How can a small helical protein hold on to a site made largely of β-strands, where oily side chains lie among polar ones and exposed backbone groups? It has to cover the nonpolar surface without stranding the polar atoms nearby. That was the problem posed by a lipocalin-like domain-containing protein from Flavobacteriia. All structures and outcomes below came from modelling, and none was checked by experiment.

Target sequence: MKTLSLKLLAFSLVIVASSCKKDDPEPSTPSNREKLSGNWELTDIDANGVISFMGQSIPFVTTNADIDQGSYFDFEMNPDEVEYDASATITVSAIQEFEIPYQQAGRGTWELQGRDSLFVTEDGQTTSYGILSWTDNRMILRSKQELDFGGQSFNATIEAVIER

Starting binder, a 64-residue minibinder: SLSREEIIDFLGGLMRRFLIAKYAKELAGSEEARREAMRKIDEKDAEQIRKLRAALEEMEKAAQ

Predicted complex (target, then binder):
Amino acid sequence: MKTLSLKLLAFSLVIVASSCKKDDPEPSTPSNREKLSGNWELTDIDANGVISFMGQSIPFVTTNADIDQGSYFDFEMNPDEVEYDASATITVSAIQEFEIPYQQAGRGTWELQGRDSLFVTEDGQTTSYGILSWTDNRMILRSKQELDFGGQSFNATIEAVIER
Amino acid sequence: SLSREEIIDFLGGLMRRFLIAKYAKELAGSEEARREAMRKIDEKDAEQIRKLRAALEEMEKAAQ
Repeated sequence: MKTLSLKLLAFSLVIVASSCKKDDPEPSTPSNREKLSGNWELTDIDANGVISFMGQSIPFVTTNADIDQGSYFDFEMNPDEVEYDASATITVSAIQEFEIPYQQAGRGTWELQGRDSLFVTEDGQTTSYGILSWTDNRMILRSKQELDFGGQSFNATIEAVIER
Repeated sequence: SLSREEIIDFLGGLMRRFLIAKYAKELAGSEEARREAMRKIDEKDAEQIRKLRAALEEMEKAAQ
């Protein structure tokens, strides 16, 4: 069984939008793709949600995250690919505190929708991230994921902070 | 509604799986490393079960 997987089946079927433009008054700056590209370090992660079993719901929240040094997300352009290798020990509280290992490594394609959403496709599976904050050197990404441990699913909101 | 023991069996089992995952490298190593890792896992597991039981007891009191 895997420890903690953030790659979950998500019901990511929303209306699609063409990649092209239309006259939007906003971007007088370099493209968002250009701003995203490059290497980013994972500096914080937060997982909150509920553990559901047998009609019970046990809420959990993150109380600490210890990010392993060298955890990264590298966004390339042409082709638009992201390579990542990130790990951490997350302490959650659910009735009492315990540690969850977080480990994600892989390579996928990415697509931006404005400054609001980032989509990453890996092995035919697309994960949708909301972009809560985006500056030149810091980004906060939120996703809602169903995590699976030993045949038990948990719904979690994951917020990751990446910096460069 | 679930009994205290059912919750402990479920959540305790989940926590033990996380402990085993934490020591996966040592568990795949030498016999001596594996034995030491299992000792640590069992010790931590026992501690976690005690804490979980105490926390459930507090929750049951608060629900009265």

The binder's first helix laid Phe10, Leu11, Leu14, Met15 and Phe18 against a nonpolar surface that included target Ile51, Phe53, Ile58, Phe98 and Phe149. Its second helix gathered Leu52, Ala55, Leu56 and Met59 around target Ile95, in a loop. Each round edited the working design, the best so far, and was judged against it.

Round 1 tried L56D, which was predicted to weaken binding. Leu56, in the second helix, had rested on target Ile95, and with aspartate the binder could not be placed reliably. A charge probably made a poor neighbor for that hydrocarbon side chain. The starting design was retained.

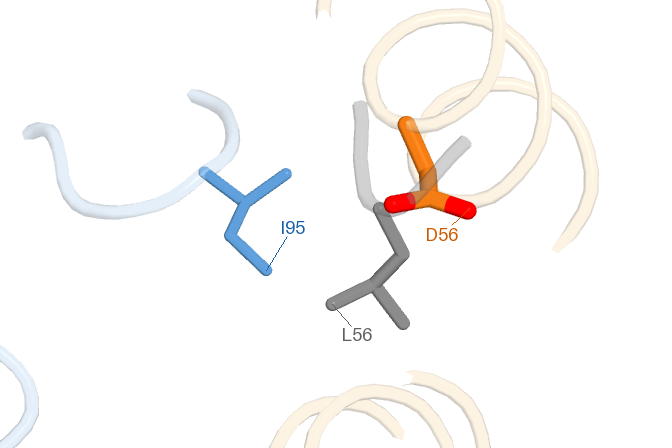
L56D beside target Ile95, with the old side chain gray, the new one orange and target residues blue. The close-ups each come from a single predicted structure, whose polar contacts are dashed; the description keeps to bonds found in a majority of the models.

Round 2 combined F18S and K51R, for a large predicted gain. Binder Phe18 had lain across target Phe98, Ile100, Pro101 and Phe149. Serine kept both aromatic neighbors and hydrogen-bonded to the backbone of target Glu99, while binder Leu11 reached target Ala94 and binder Leu14 reached target Phe98 and Gly150. The smaller side chain may have let the helix settle closer. In the second helix, Lys51 had only grazed target Gln96, whereas Arg51 made a backbone hydrogen bond with it, and binder Gln48 lost its own. Both edits entered the working design.

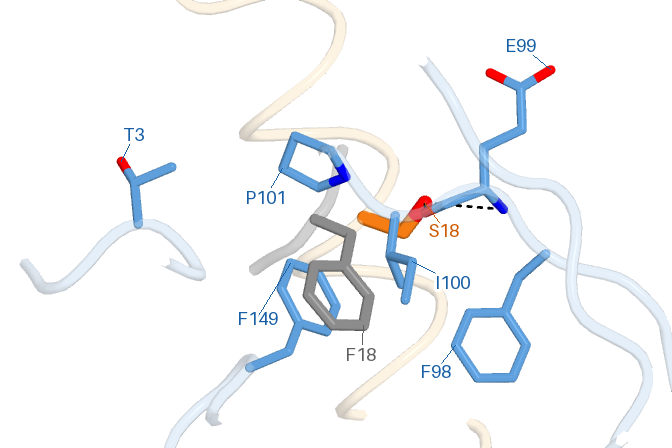
F18S among target Phe98, Glu99, Ile100, Pro101 and Phe149.

In round 3, S18F brought a large predicted loss. The ring regained target Ile100 and Pro101 but gave up the hydrogen bond to Glu99, and binder Leu11 and Leu14 lost contacts. Because Arg51 was still present, this reversal isolated the value of serine over phenylalanine. Ser18 stayed.

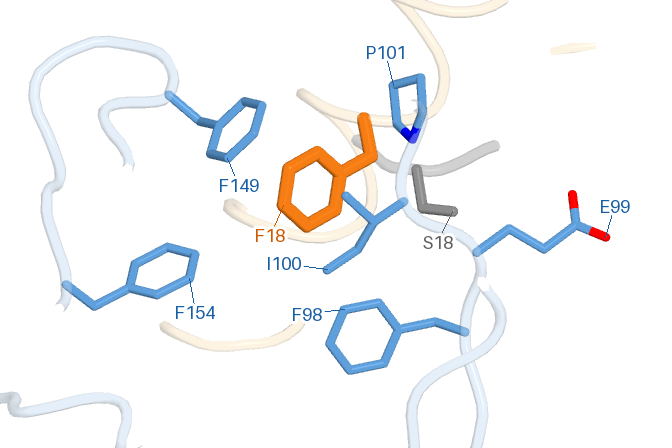
S18F with target Phe98, Glu99, Ile100, Pro101 and Phe149.

A21V, in round 4, was predicted to strengthen binding. Ala21, about a helical turn beyond Ser18, had made no lasting contact, but valine reached target Phe149. The added nonpolar contact apparently outweighed the loss of a hydrogen bond from binder Arg17 to the backbone of target Gly150. Val21 was carried forward.

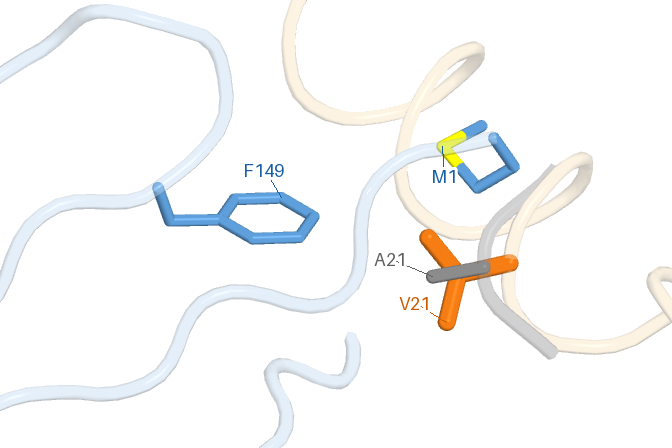
A21V near target Met1 and Phe149.

Round 5 paired S18G with K22Y, and the result was a large predicted loss. No dependable pose emerged. Glycine removed the hydroxyl facing target Glu99 and tends to loosen helices, while tyrosine replaced a lysine that had only brushed that glutamate. Either could have been responsible, and neither was kept.

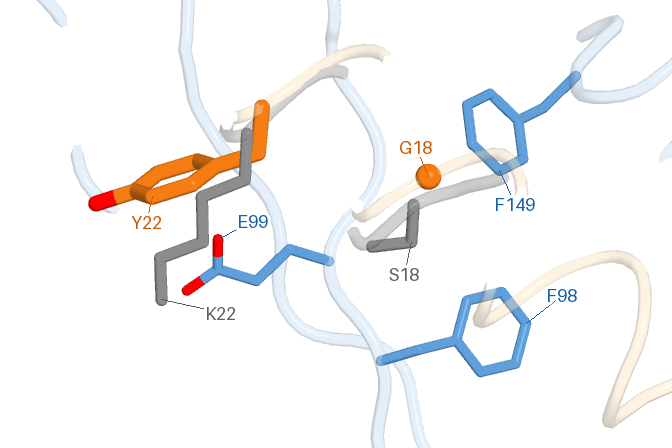
S18G and K22Y, laid onto the earlier pose, with target Phe98, Glu99 and Phe149.

L14K and L52F, in round 6, were together predicted to weaken binding greatly. The binder took a different pose. Leu14 had sat among target Ile51, Phe98, Phe149, Gly150 and Gln152, but Lys14 lay away from them, skimming target Asp68 and Gln69. Phe52 left target Ile95 and Gln96 and occupied the vacated patch. This suggested a patch that accepted hydrocarbon more readily than charge. Both edits were discarded.

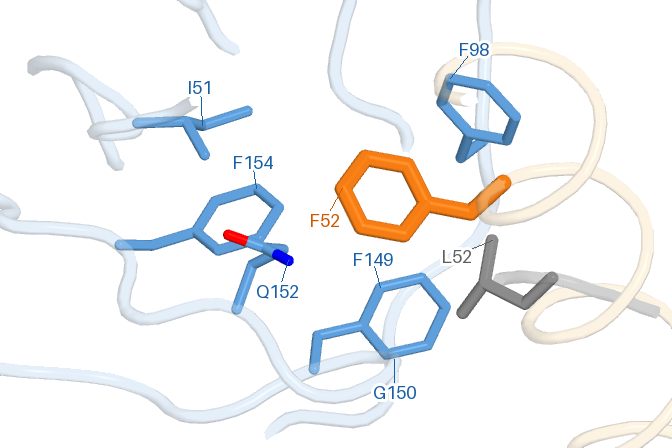
L52F with target Ile51, Phe98, Phe149 and Phe154, the old binder laid onto the new pose.

Round 7 introduced I8T and R17K, yielding a predicted gain. Binder position 8 made no steady target contact with either side chain. Arg17 had touched target Met1 and Phe149, whereas Lys17 lay against Phe149 and Gly150 and restored the hydrogen bond to the Gly150 backbone. Lysine suits such an edge, with a hydrocarbon stem for a ring and an amine for a carbonyl, although the pairing left the credit uncertain. Both edits joined the working design.

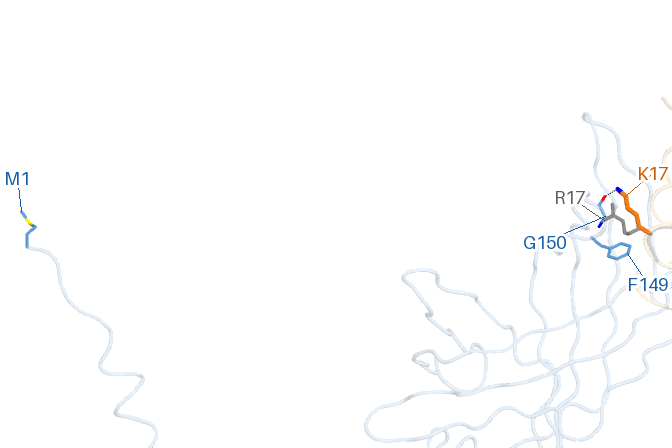
R17K beside target Met1, Phe149 and Gly150.

Round 8 returned to S18F, again a large predicted loss. Binder Val21 picked up target Pro101, and binder Lys22 formed a salt bridge with target Glu99. Yet the serine's hydrogen bond vanished, as did the contacts of Leu11 with target Ala94 and of Leu14 with target Phe98 and Gly150. The new contacts evidently did not compensate, and serine remained.

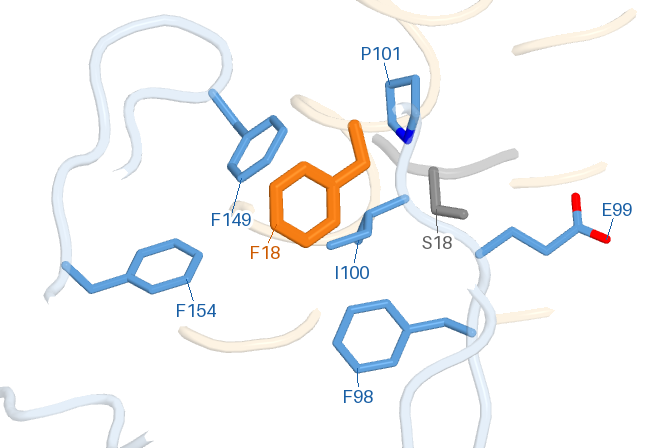
S18F against target Phe98, Glu99, Ile100, Pro101 and Phe149.

S18A and Q48D, in round 9, were predicted to weaken binding sharply. Asp48, in the second helix, gained a backbone hydrogen bond with target Gln96, where Gln48 had merely grazed target Glu97. Ala18, however, touched the target only lightly and lacked the bond to Glu99, and Leu11, Leu14 and Lys17 all lost contacts. Smallness alone therefore seemed insufficient at position 18, though the new charge may also have hurt. The pair was dropped.

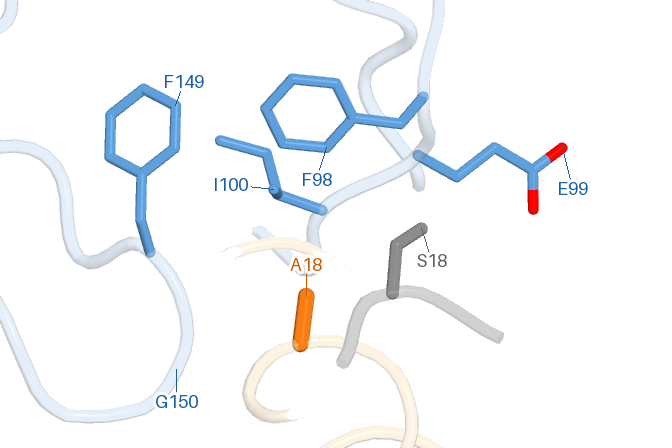
S18A near target Phe98, Glu99, Ile100, Phe149 and Gly150.

Round 10 tested L11Y with L14A and gave a large predicted loss. The modelled binder found no convincing placement. Leu11 had fitted against target Ile58, Ala94 and Ile95, where tyrosine may have been too bulky, and alanine probably left Leu14's nonpolar patch underfilled. Both leucines stayed.

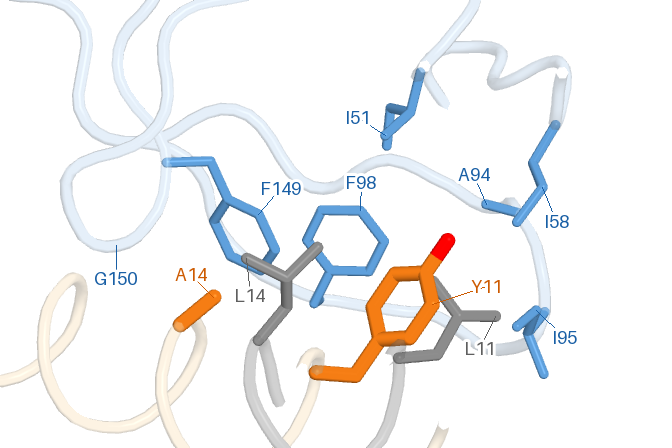
L11Y and L14A with target Ile51, Ile58, Ala94, Ile95, Phe98 and Phe149.

For L11I and L52Y, in round 11, the predicted loss was also large. Ile11 kept the leucine's partners and added target Gln96, while Tyr52 held target Ile95 but lost Gln96. Binder Arg51 lost its hydrogen bond, and Leu14 slipped off target Phe149 and Gln152. Altered side-chain shapes may have shifted both helices, so even conservative-looking edits could not be assumed harmless. Neither was adopted.

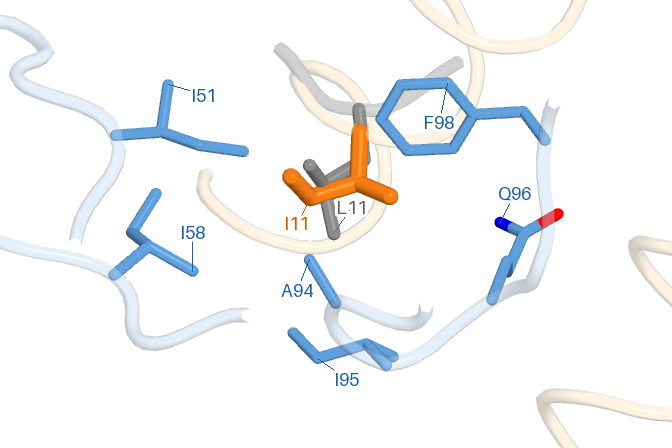
L11I beside target Ile58, Ala94, Ile95 and Gln96.

Round 12 made S1E, and predicted binding was essentially unchanged. At the binder's N-terminus, serine and glutamate alike only brushed target Gln56, so the charge probably stayed in solvent. The working design kept Ser1.

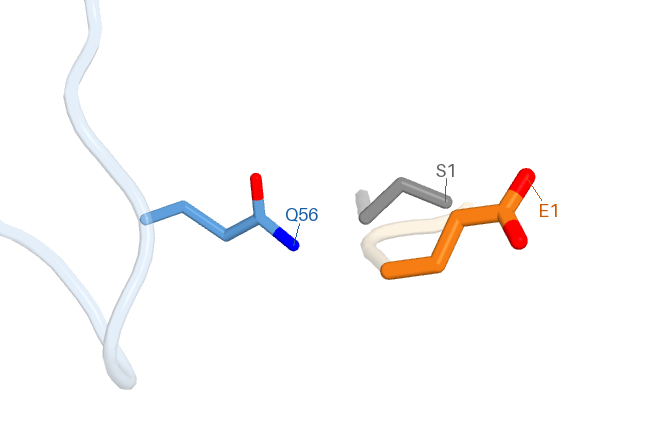
S1E near target Gln56.

In round 13, S18I with V21D was predicted to weaken binding. Ile18 still met target Phe98 and Phe149 but had no hydroxyl to offer Glu99, and Leu11 and Leu14 again lost target Ala94 and Phe98, respectively. Asp21 skimmed target Gly150 and Gly151 in place of valine's by then light contact with Pro101 and Phe149. The missing hydrogen bond or the added charge could explain the result, and both edits were set aside.

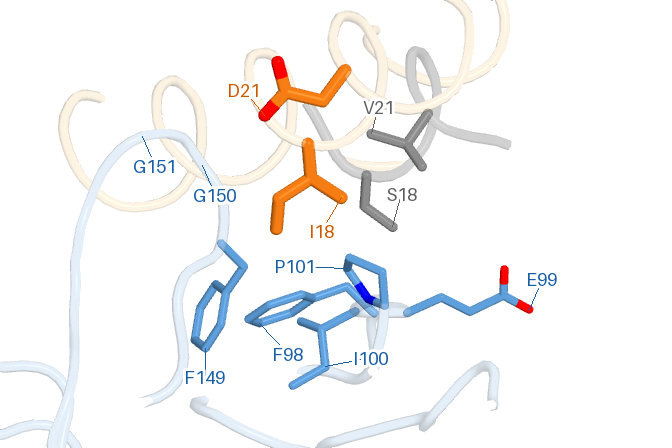
S18I and V21D with target Phe98, Glu99, Pro101, Phe149, Gly150 and Gly151.

A large predicted loss followed S18K and L52M in round 14. No reliable pose was found. Lysine can donate hydrogen bonds but was perhaps too long for serine's place by target Phe98 and Phe149, and flexible methionine may have fitted target Ile95 less well than leucine. The working design stood.

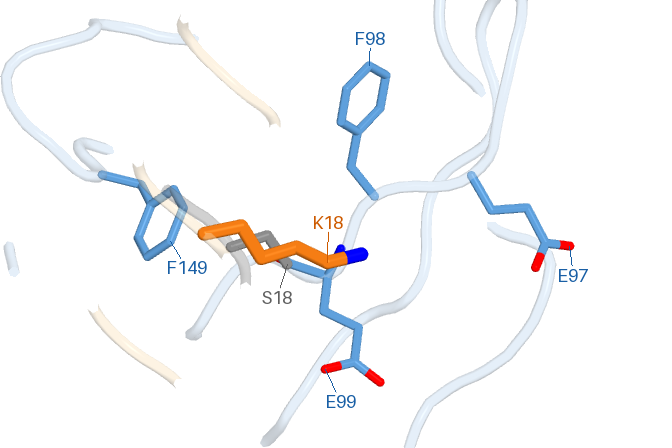
S18K with target Glu97, Phe98, Glu99 and Phe149.

R51I and L52G, in round 15, were predicted to weaken binding substantially. Binder Ile51 lost arginine's hydrogen bond with target Gln96 and made no steady contact, while Gly52 barely reached that residue. Both position 52 and binder Leu56 lost target Ile95, suggesting that the second helix had loosened from the loop. Neither edit was retained.

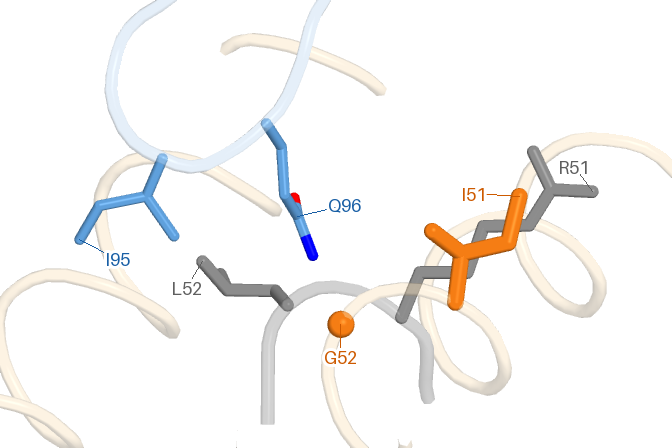
L52G and R51I facing target Ile95 and Gln96.

Round 16 combined F10L and R51A, for a large predicted loss. The pose became uncertain. Binder Phe10 had spanned target Ile51, Phe53, Ile58 and Gln152, a surface that leucine may have been too small to cover, and alanine replaced the arginine bonded to target Gln96. The effects could not be separated, and both edits were rejected.

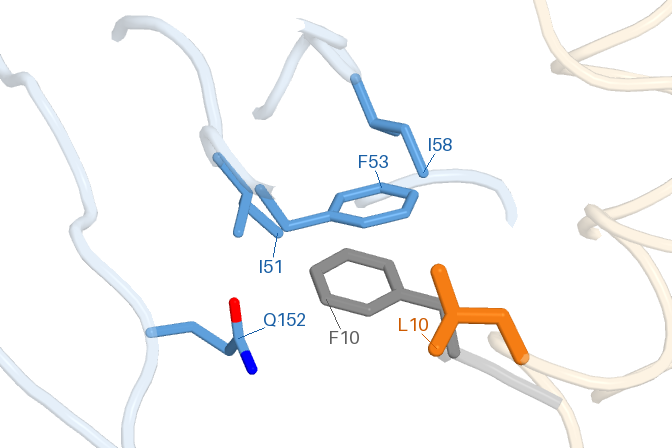
F10L, laid onto the earlier pose, with target Ile51, Phe53, Ile58 and Gln152.

The best design was the one from round 7, carrying I8T, R17K, F18S, A21V and K51R. It showed a large predicted gain over the start and a confidently modelled interface.

Final sequence: SLSREEITDFLGGLMRKSLIVKYAKELAGSEEARREAMRKIDEKDAEQIRRLRAALEEMEKAAQ

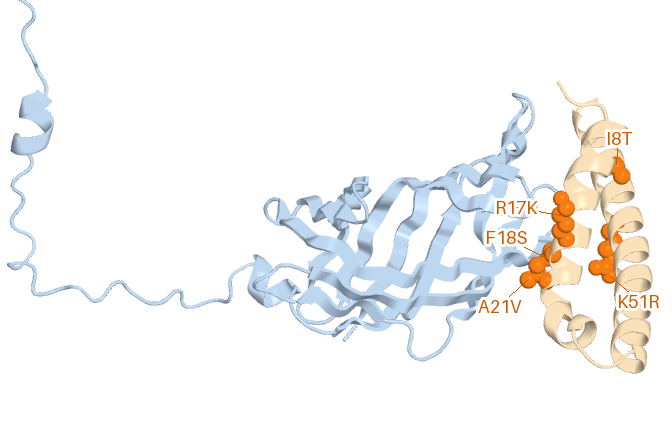
The final complex, with the target pale blue, the binder pale orange and side chains that differ from the start as orange spheres.

For this target, the predictions favored a nonpolar core on the binder's first helix: Phe10 over target Ile51, Phe53 and Ile58, Leu11 against Ile58, Ala94 and Ile95, and Leu14 between Phe98 and Phe149. On the second helix they favored Leu52 and Leu56, alongside Met59, around target Ile95, with Arg51 bonded to target Gln96. Much of that evidence came from paired edits, so it was stronger for the arrangement than for each member.

The clearest preference was at binder position 18, for a small serine able to hydrogen-bond to the backbone of target Glu99. Nearby, the predictions favored a modest nonpolar side chain at 21 and, less certainly, lysine at 17 reaching the backbone of target Gly150. They argued against phenylalanine or loss of the hydroxyl at 18, charge at 14 or 56, and shrinking or reshaping the nonpolar side chains that carried the interface.